Tuning a minibinder against a WD40 repeat protein

The target is a WD40 repeat domain-containing protein from a Poribacteria bacterium, possibly just one domain of it: MEQNNYISRLSLPKELEDMFTVAEFSMCGKYFAAGTWWHEGMEKMVICLWEVESGKQIATFKGHTTDVHALAFSPDNSILASTSYDGTILLWDLTPYIDD

The starting design is a minibinder of 83 residues: QAIRTYKSPSDLRKALTKVIRSRPPNVKVEITVGPGPPDDFDFEGGPPLAVRIIVYPDDDASDDDRAELTKELARLLIEELAQ

Here is the predicted structure of the unmutated complex.
């Protein structure tokens, strides 16, 4: 039941079900991130971070103003990069949420 | 190096700018380094944002071209910053 059999059973926020358009595992497989596409009524897109083994969501990031296009973890898991059709790259500091 | 190893936002901005300009494609960017430690809803209502980079492609670039450029640039940046 590793992440390579794809997404383990994660606790999804109900209001975001079916809104995720991009997803990425950390290189080590411990973490999973997914970002939403534009939906009417949303001012900021949402990026969620999960701990894969427990299935628990550990962070929510908001900042992009339209579809999240790509996500990437740094190799040491300290940074999540997100890109969007809003023309920006956001770099998020993950160190408060991860174990070394 | 992680983002937090830089001594000031200005130093981080200079380092990121140098990485961007040293690589093809050489694109125009604006870099804003996030404020401080995590609070409740800082910087556009999210958790602490360390860096925002606005990418300015050529005027004739499509939205898809811009998105792919920003994706490529983001991957290069996190690889350089993680070393």
């Amino acid at each position: 039941m590793e992440q390579n059999n794809y997404i383990s059973r994660l606790s999804l926020p109900k209001e975001l079900e079916d809104m995720f358009t991009v997803a990425e595992f950390s290189m080590c497989g411990k973490y999973f991130a997914a970002g939403t596409w534009w939906h009417e009524g949303m001012e900021k897109m949402v990026i969620c971070l999960w701990e894969v083994e427990s299935g628990k969501q550990i962070a929510t990031f908001k900042g992009h103003t339209t579809d999240v296009h790509a996500l990437a973890f740094s190799p040491d898991n300290s940074i999540l990069a997100s890109t969007s059709y809003d023309g920006t790259i956001l770099l998020w500091d993950l160190t408060p949420y991860i174990d070394d | 190096q992680a983002i937090r190893t830089y001594k000031s936002p200005s130093d981080l901005r200079k380092a990121l700018t140098k990485v961007i300009r040293s690589r093809p494609p050489n694109v125009k960017v604006e870099i804003t380094v996030g404020p401080g430690p995590p609070d409740d809803f800082d910087f556009e209502g999210g958790p602490p944002l360390a860096v925002r980079i606005i990418v300015y492609p050529d005027d004739d670039a499509s939205d898809d071209d811009r998105a792919e450029l920003t994706k490529e640039l983001a991957r290069l940046l996190i690889e350089e910053l993680a070393q």

The site consists mostly of target strands and their connecting loops. The binder's second strand pairs with one of them, with binder Ala50, Val51, Ile53 and Val55 making backbone hydrogen bonds along the target stretch from Gly87 to Leu91. The binder's second helix lies alongside, running from target Tyr85 and His69, over Ile89, to Ile79 and Pro75.

All structures and binding outcomes here are computed predictions, not measurements. Each variant is built on the best design so far, called the baseline, and compared with it.

Relative to the baseline, A74F makes the design a poorer predicted binder. Binder Ala74 sits on the second helix, its methyl group resting on target Ile89. Phenylalanine also reaches target Ala70 to Ala72 and Ala81 to Thr83, but the binder shifts, and its Ile3 and Val55 lose their packing. The ring probably props the helix away from a surface it needs to lie close to.

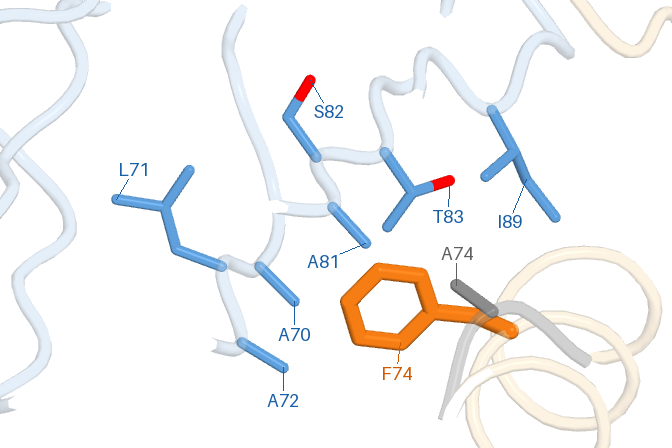
A74F, with the old side chain in gray, the new one in orange, and target residues including Ala72, Ala81 and Ile89 in blue. Each close-up shows one of several predicted models, with close polar atoms joined by dashes; the text goes by what most predictions agree on, which may be fewer bonds.

Computed against the baseline, L49N+A67E+R75E is strongly negative for binding. Binder Leu49 normally lies against target Leu90 and Trp92, and binder Ala67 against target His69 and Tyr85, while binder Arg75 has no regular partner. The variant has no reliable bound arrangement. Putting polar groups at nonpolar contacts is a plausible cause, though no single mutation can be blamed.

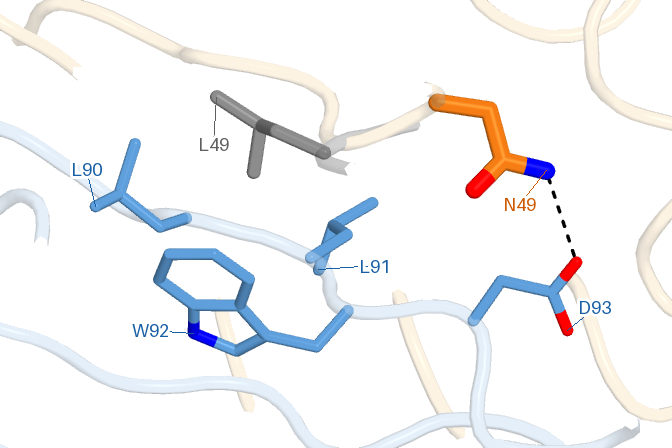
L49N beside target Leu90, Leu91, Trp92 and Asp93.

For binding to the target, V51L is predicted to be harmful. Binder Val51 both touches target Leu91 and makes a backbone hydrogen bond with it. Leucine keeps the touch but loses the bond, and binder Ile3 and Val55 slip off target Leu91 and Ile89, respectively. Valine's compact, beta-branched shape favors strands and may hold this pairing in place.

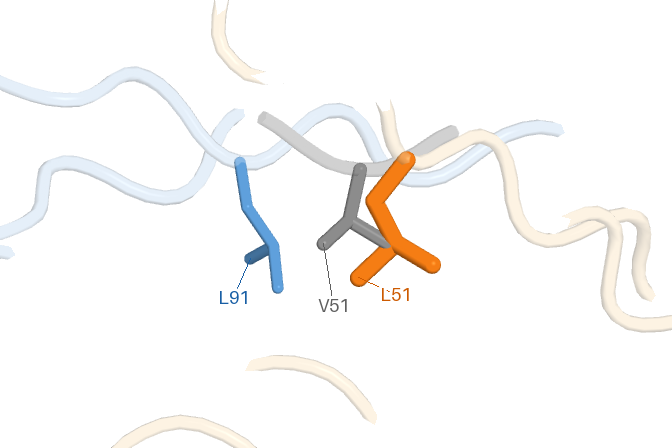
V51L next to target Leu91.

Here's what V55Q does to this binder: it leaves predicted affinity about the same. Binder Val55 bonds to the backbone of target Gly87 and leans on target Ile89, and glutamine does neither. The binder shifts, and its Val51 lets go of target Leu91. New contacts may compensate, as binder Phe41, Glu44 and Pro48 meet target Lys62, Tyr97 and Leu90, respectively. The mutation is not kept.

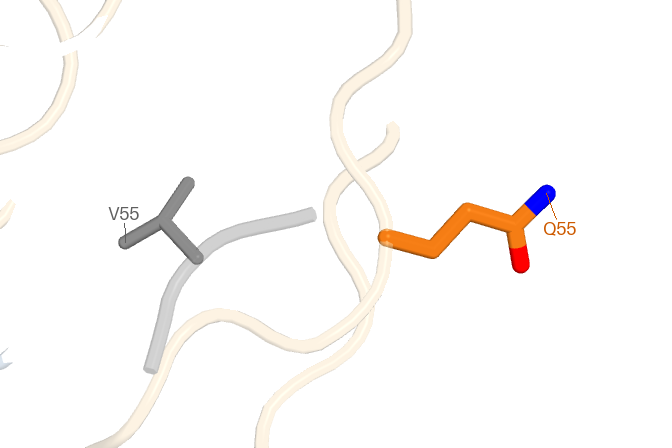
V55Q, with the old binder laid onto the new pose.

With A74Y, modelled binding weakens sharply. The close contact between binder Ala74 and target Ile89 gives way to a complex too uncertain to interpret. Both aromatic rings fare worse than alanine, which suggests there is little room under this part of the helix.

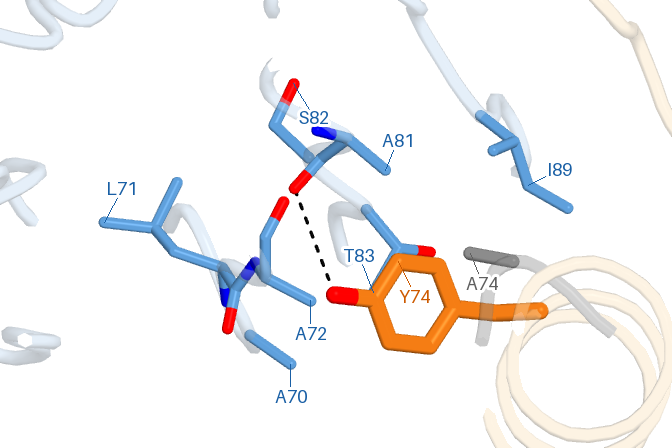
A74Y among target residues including Ala72, Ala81, Thr83 and Ile89.

For the binder carrying E68D, predicted association is on par with the baseline. Binder Glu68, on the second helix, hydrogen bonds to target His69. Aspartate has the same charge but is a carbon shorter and only grazes the histidine, so that bond seems to contribute little. Glutamate stays.

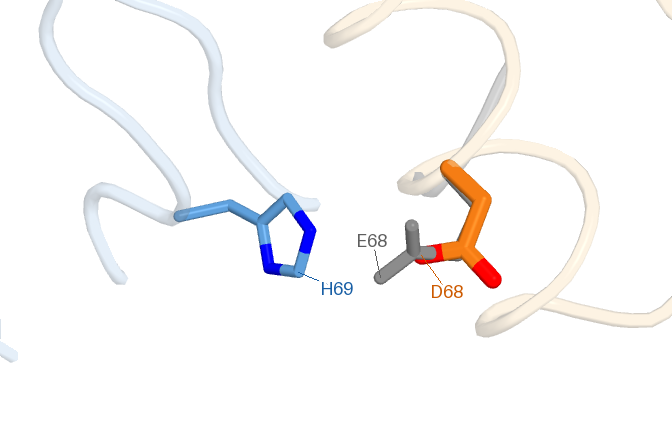
E68D beside target His69.

Relative to the baseline, G46K gives an equivalent binder in the prediction. Neither glycine nor lysine at this binder loop position makes lasting contact with the target. The added charge apparently finds no partner, and the baseline is unchanged.

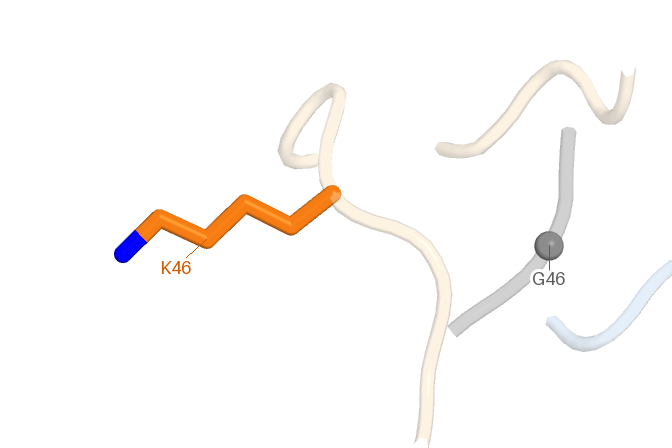
G46K, with the old binder superposed on the new pose.

The computed outcome of L77W is strongly negative for binding. Binder Leu77, on the second helix, only brushes target Ile89, and with tryptophan the binder cannot be placed with confidence. A light contact need not mean spare room, and the large indole may crowd either the interface or the binder's own core.

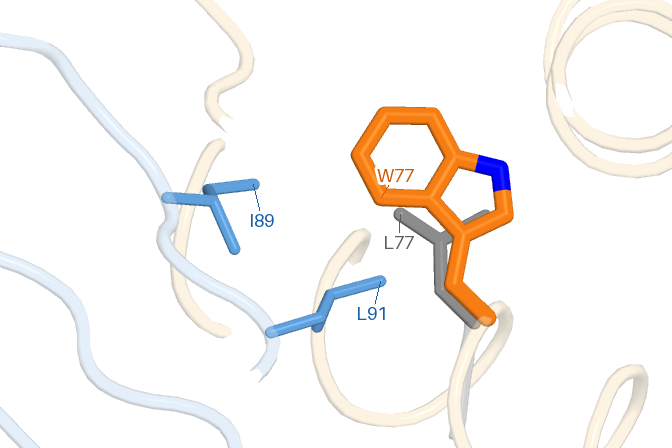
L77W near target Ile89 and Leu91.

For binding to the target, I78V is predicted to be beneficial. Binder Ile78, late in the second helix, sits against target Ala72, Ser74 and Ala81. Valine keeps Ser74 and Ala81 and trades Ala72 for target Phe73 and Ile79, although binder Ile3 loses target Leu91. Being one carbon smaller may let the side chain settle more comfortably into this patch while staying hydrophobic. I78V joins the baseline.

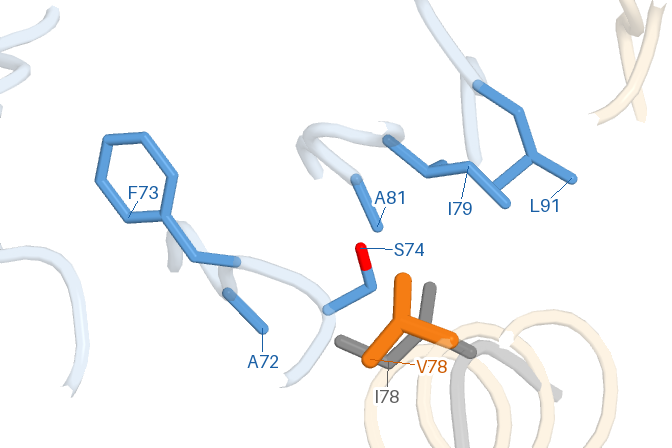
I78V among target Ala72, Phe73, Ser74, Ile79, Ala81 and Leu91.

Here's what R66H+T70V+K71R does to this binder: it lowers predicted affinity. All three lie on the second helix. Histidine loses the contact of binder Arg66 with target Gly87. Binder Val70 still meets target Thr83 and Ile89, binder Arg71 still meets target His69 and Ala70, and binder Glu44 gains target Lys62. The lost Gly87 contact or the missing threonine hydroxyl could matter, but the effects cannot be separated.

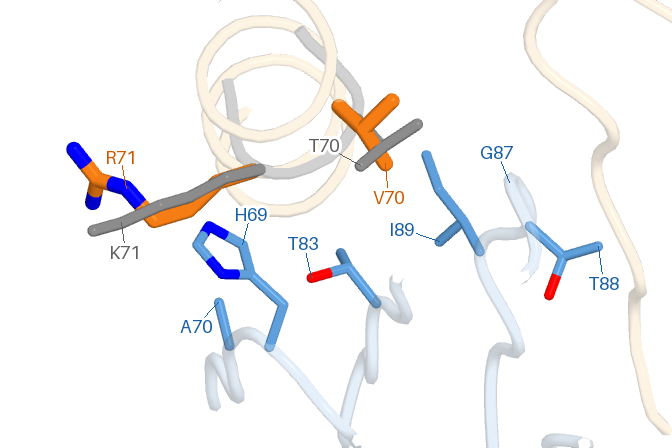
T70V and K71R with target residues including His69, Ala70, Thr83 and Ile89.

With A67L+T70V+A82S, predicted binding weakens greatly. Binder Leu67 retains target His69 and Tyr85, and binder Val70 retains target Thr83 and Ile89. Near the binder's end, Ser82 exchanges alanine's packing against target Pro75 for glancing contacts around that loop. Binder Gly46 and Arg52 even gain partners, so the contacts do not readily explain so large a drop. T70V is shared with the previous variant, but neither isolates it.

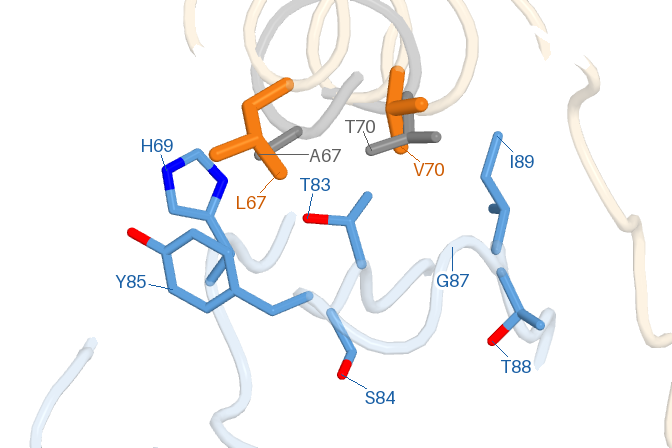
T70V and A67L with target residues including His69, Thr83, Tyr85 and Ile89.

For the binder carrying F43Y, modelled association is disfavored relative to the baseline. Binder Phe43 lies in a loop with no consistent target contact, and tyrosine, with its extra hydroxyl, just reaches target Tyr97. That small difference leaves the loss unexplained.

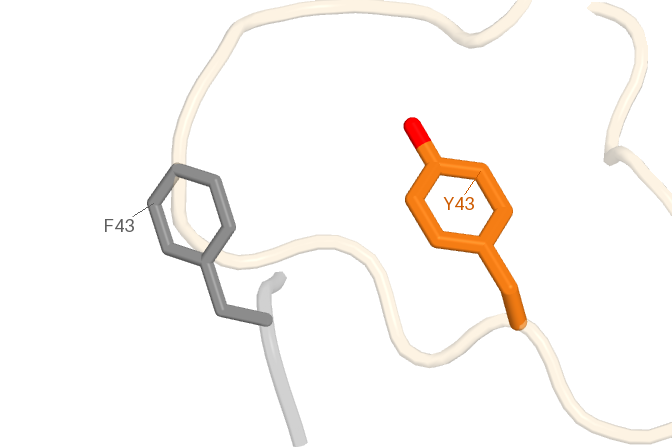
F43Y, with the old binder overlaid on the new pose.

Relative to the baseline, P48H makes an equivalent predicted binder. Binder Pro48, in the loop before the second strand, only skims target Trp92 and Asp93. Histidine makes a backbone hydrogen bond with Asp93, lies against target Pro96 and Tyr97, and hydrogen bonds to Tyr97. Elsewhere, binder Ile3 regains target Leu91 while binder Leu73 loses target Ile89. The new bonds may only repay the cost of displacing water and giving up proline's rigidity. Proline stays.

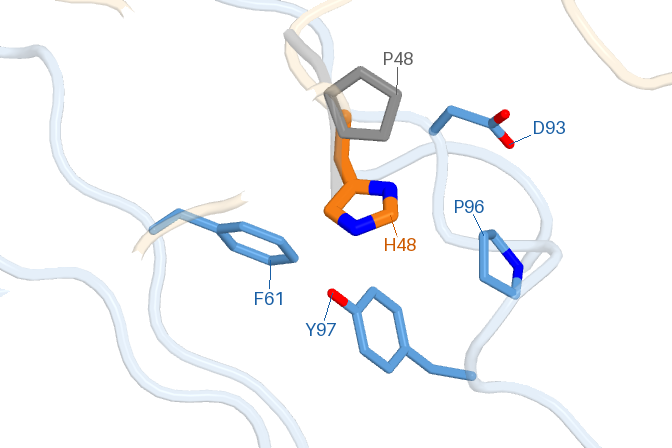
P48H near target Phe61, Asp93, Pro96 and Tyr97.

Computed against the baseline, L16H is heavily negative for binding. Binder Leu16, on the first helix, makes faint contact with target Leu91, and histidine makes no steady contact. Binder Leu77 picks up Leu91, but binder Ile3 loses target Ile79, and binder Val55 and Leu73 lose target Ile89. Such scattered changes suggest that the leucine supports the fold behind the interface, where a polar ring fits badly.

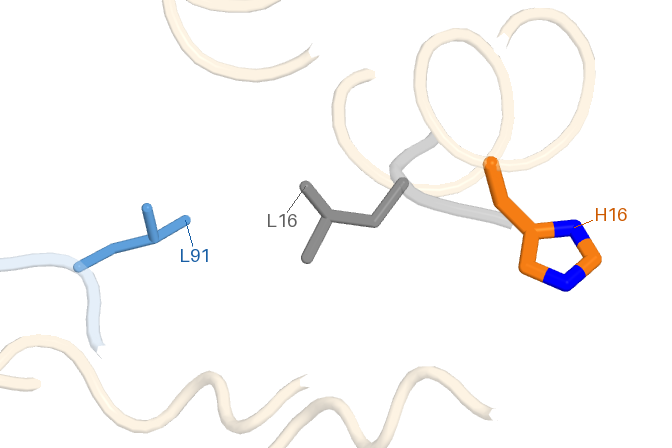
L16H near target Leu91.

For binding to the target, V55P is predicted to be very harmful. Proline gives up valine's bond to target Gly87 and its packing against target Ile89. The binder shifts, its Leu49 replaces its Val51 in bonding to target Leu91, and its Ile3 leaves target Ile79. Glutamine loses the same direct contacts without penalty, so the likelier problem is that proline's ring distorts the strand.

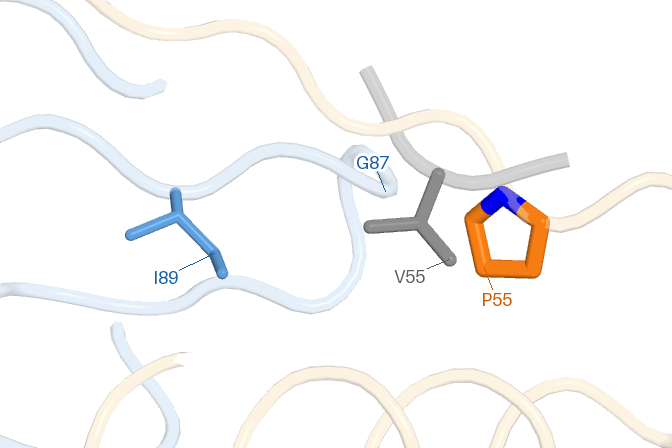
V55P beside target Gly87 and Ile89.

Here's what V78A does to this binder: it lowers expected affinity steeply. Binder Val78 nestles among target Phe73, Ser74, Ile79 and Ala81, whereas the alanine variant yields no trustworthy complex. A lone methyl group is probably too little to fill this patch, even though isoleucine seems a bit too much.

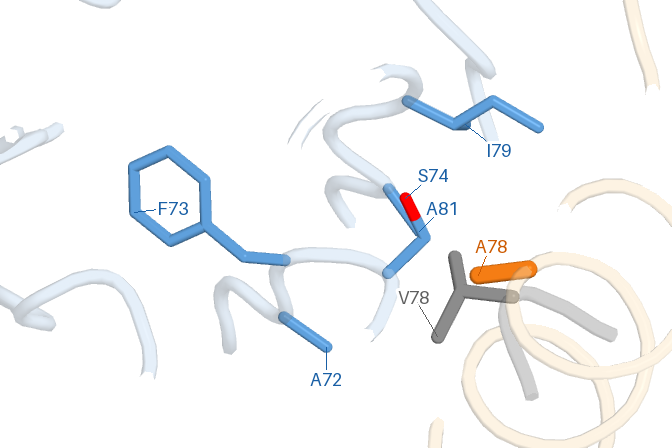
V78A among target Ala72, Phe73, Ser74, Ile79 and Ala81.

With V51M, computed binding weakens severely. Like leucine, methionine still touches target Leu91 but loses valine's backbone bond to it. Binder Ile3 also comes off target Ile79, and binder Val55 and Leu73 off target Ile89. Again, a longer side chain without beta branching appears to unsettle the strand pairing.

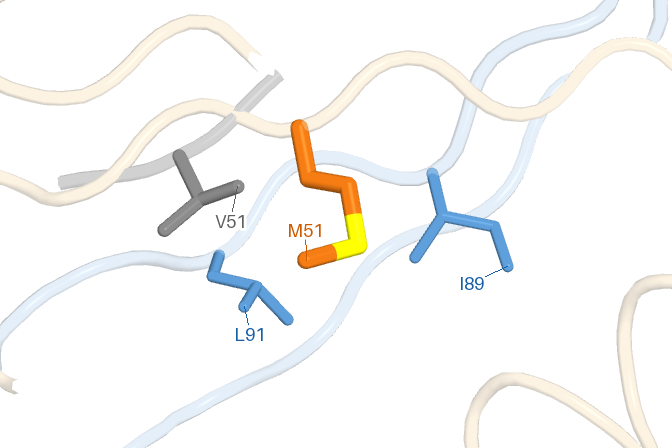
V51M next to target Ile89 and Leu91.

For the binder carrying G45A+I54V+A82G, predicted association is favored over the baseline. Binder Ala45 brushes target Lys62 where glycine had no partner, and binder Val54, like isoleucine, only skims target Gly87 and Thr88. Binder Gly82 swaps alanine's packing against target Pro75 for a backbone hydrogen bond with target Asp76. Binder Gln1 also bonds to Asp76, and binder Val78 adds target Ala72. Glycine's flexibility may let the chain end approach this loop, but the credit belongs to the set, and all three are kept.

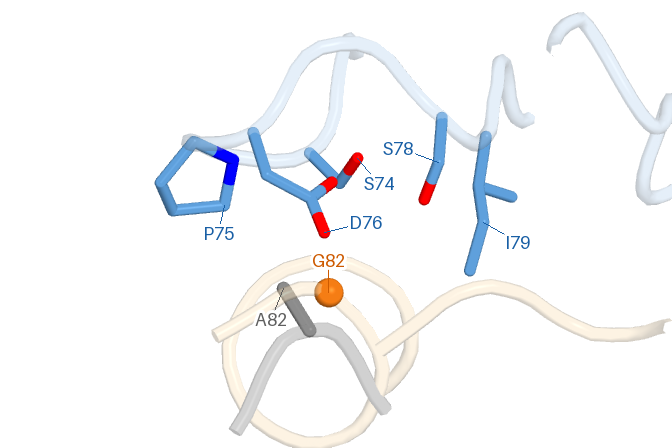
A82G beside target Ser74, Pro75, Asp76, Ser78 and Ile79.

The best design overall carries G45A+I54V+I78V+A82G, has a confidently modelled interface, and is predicted to bind far better than the start: QAIRTYKSPSDLRKALTKVIRSRPPNVKVEITVGPGPPDDFDFEAGPPLAVRIVVYPDDDASDDDRAELTKELARLLVEELGQ

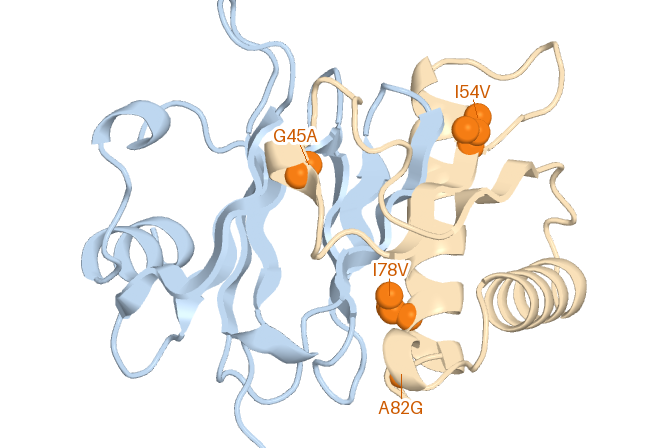
The final complex, with the target in pale blue, the binder in pale orange, and side chains that differ from the start as orange spheres.

The predictions favor a binder that pairs a regular strand with target Gly87 to Leu91 and lays a helix closely over target Ile89. On the binder's strand, position 51 prefers valine to longer hydrophobic residues, and position 55 tolerates glutamine but not proline. On its helix, position 74 prefers alanine, and position 78 does best with valine, ahead of both isoleucine and alanine. Glycine at binder position 82, bonded to target Asp76, is part of the favored combination, though untested alone.

The predictions also favor keeping binder Leu16 and Phe43 and, less certainly because they change only in groups, Leu49, Ala67 and Thr70. Adding hydrogen bonds at binder position 48 or losing one at 68 makes little difference. The main things to avoid are aromatic bulk at binder positions 74 and 77, too small a side chain at 78, a polar ring at 16, and residues likely to distort the paired strand.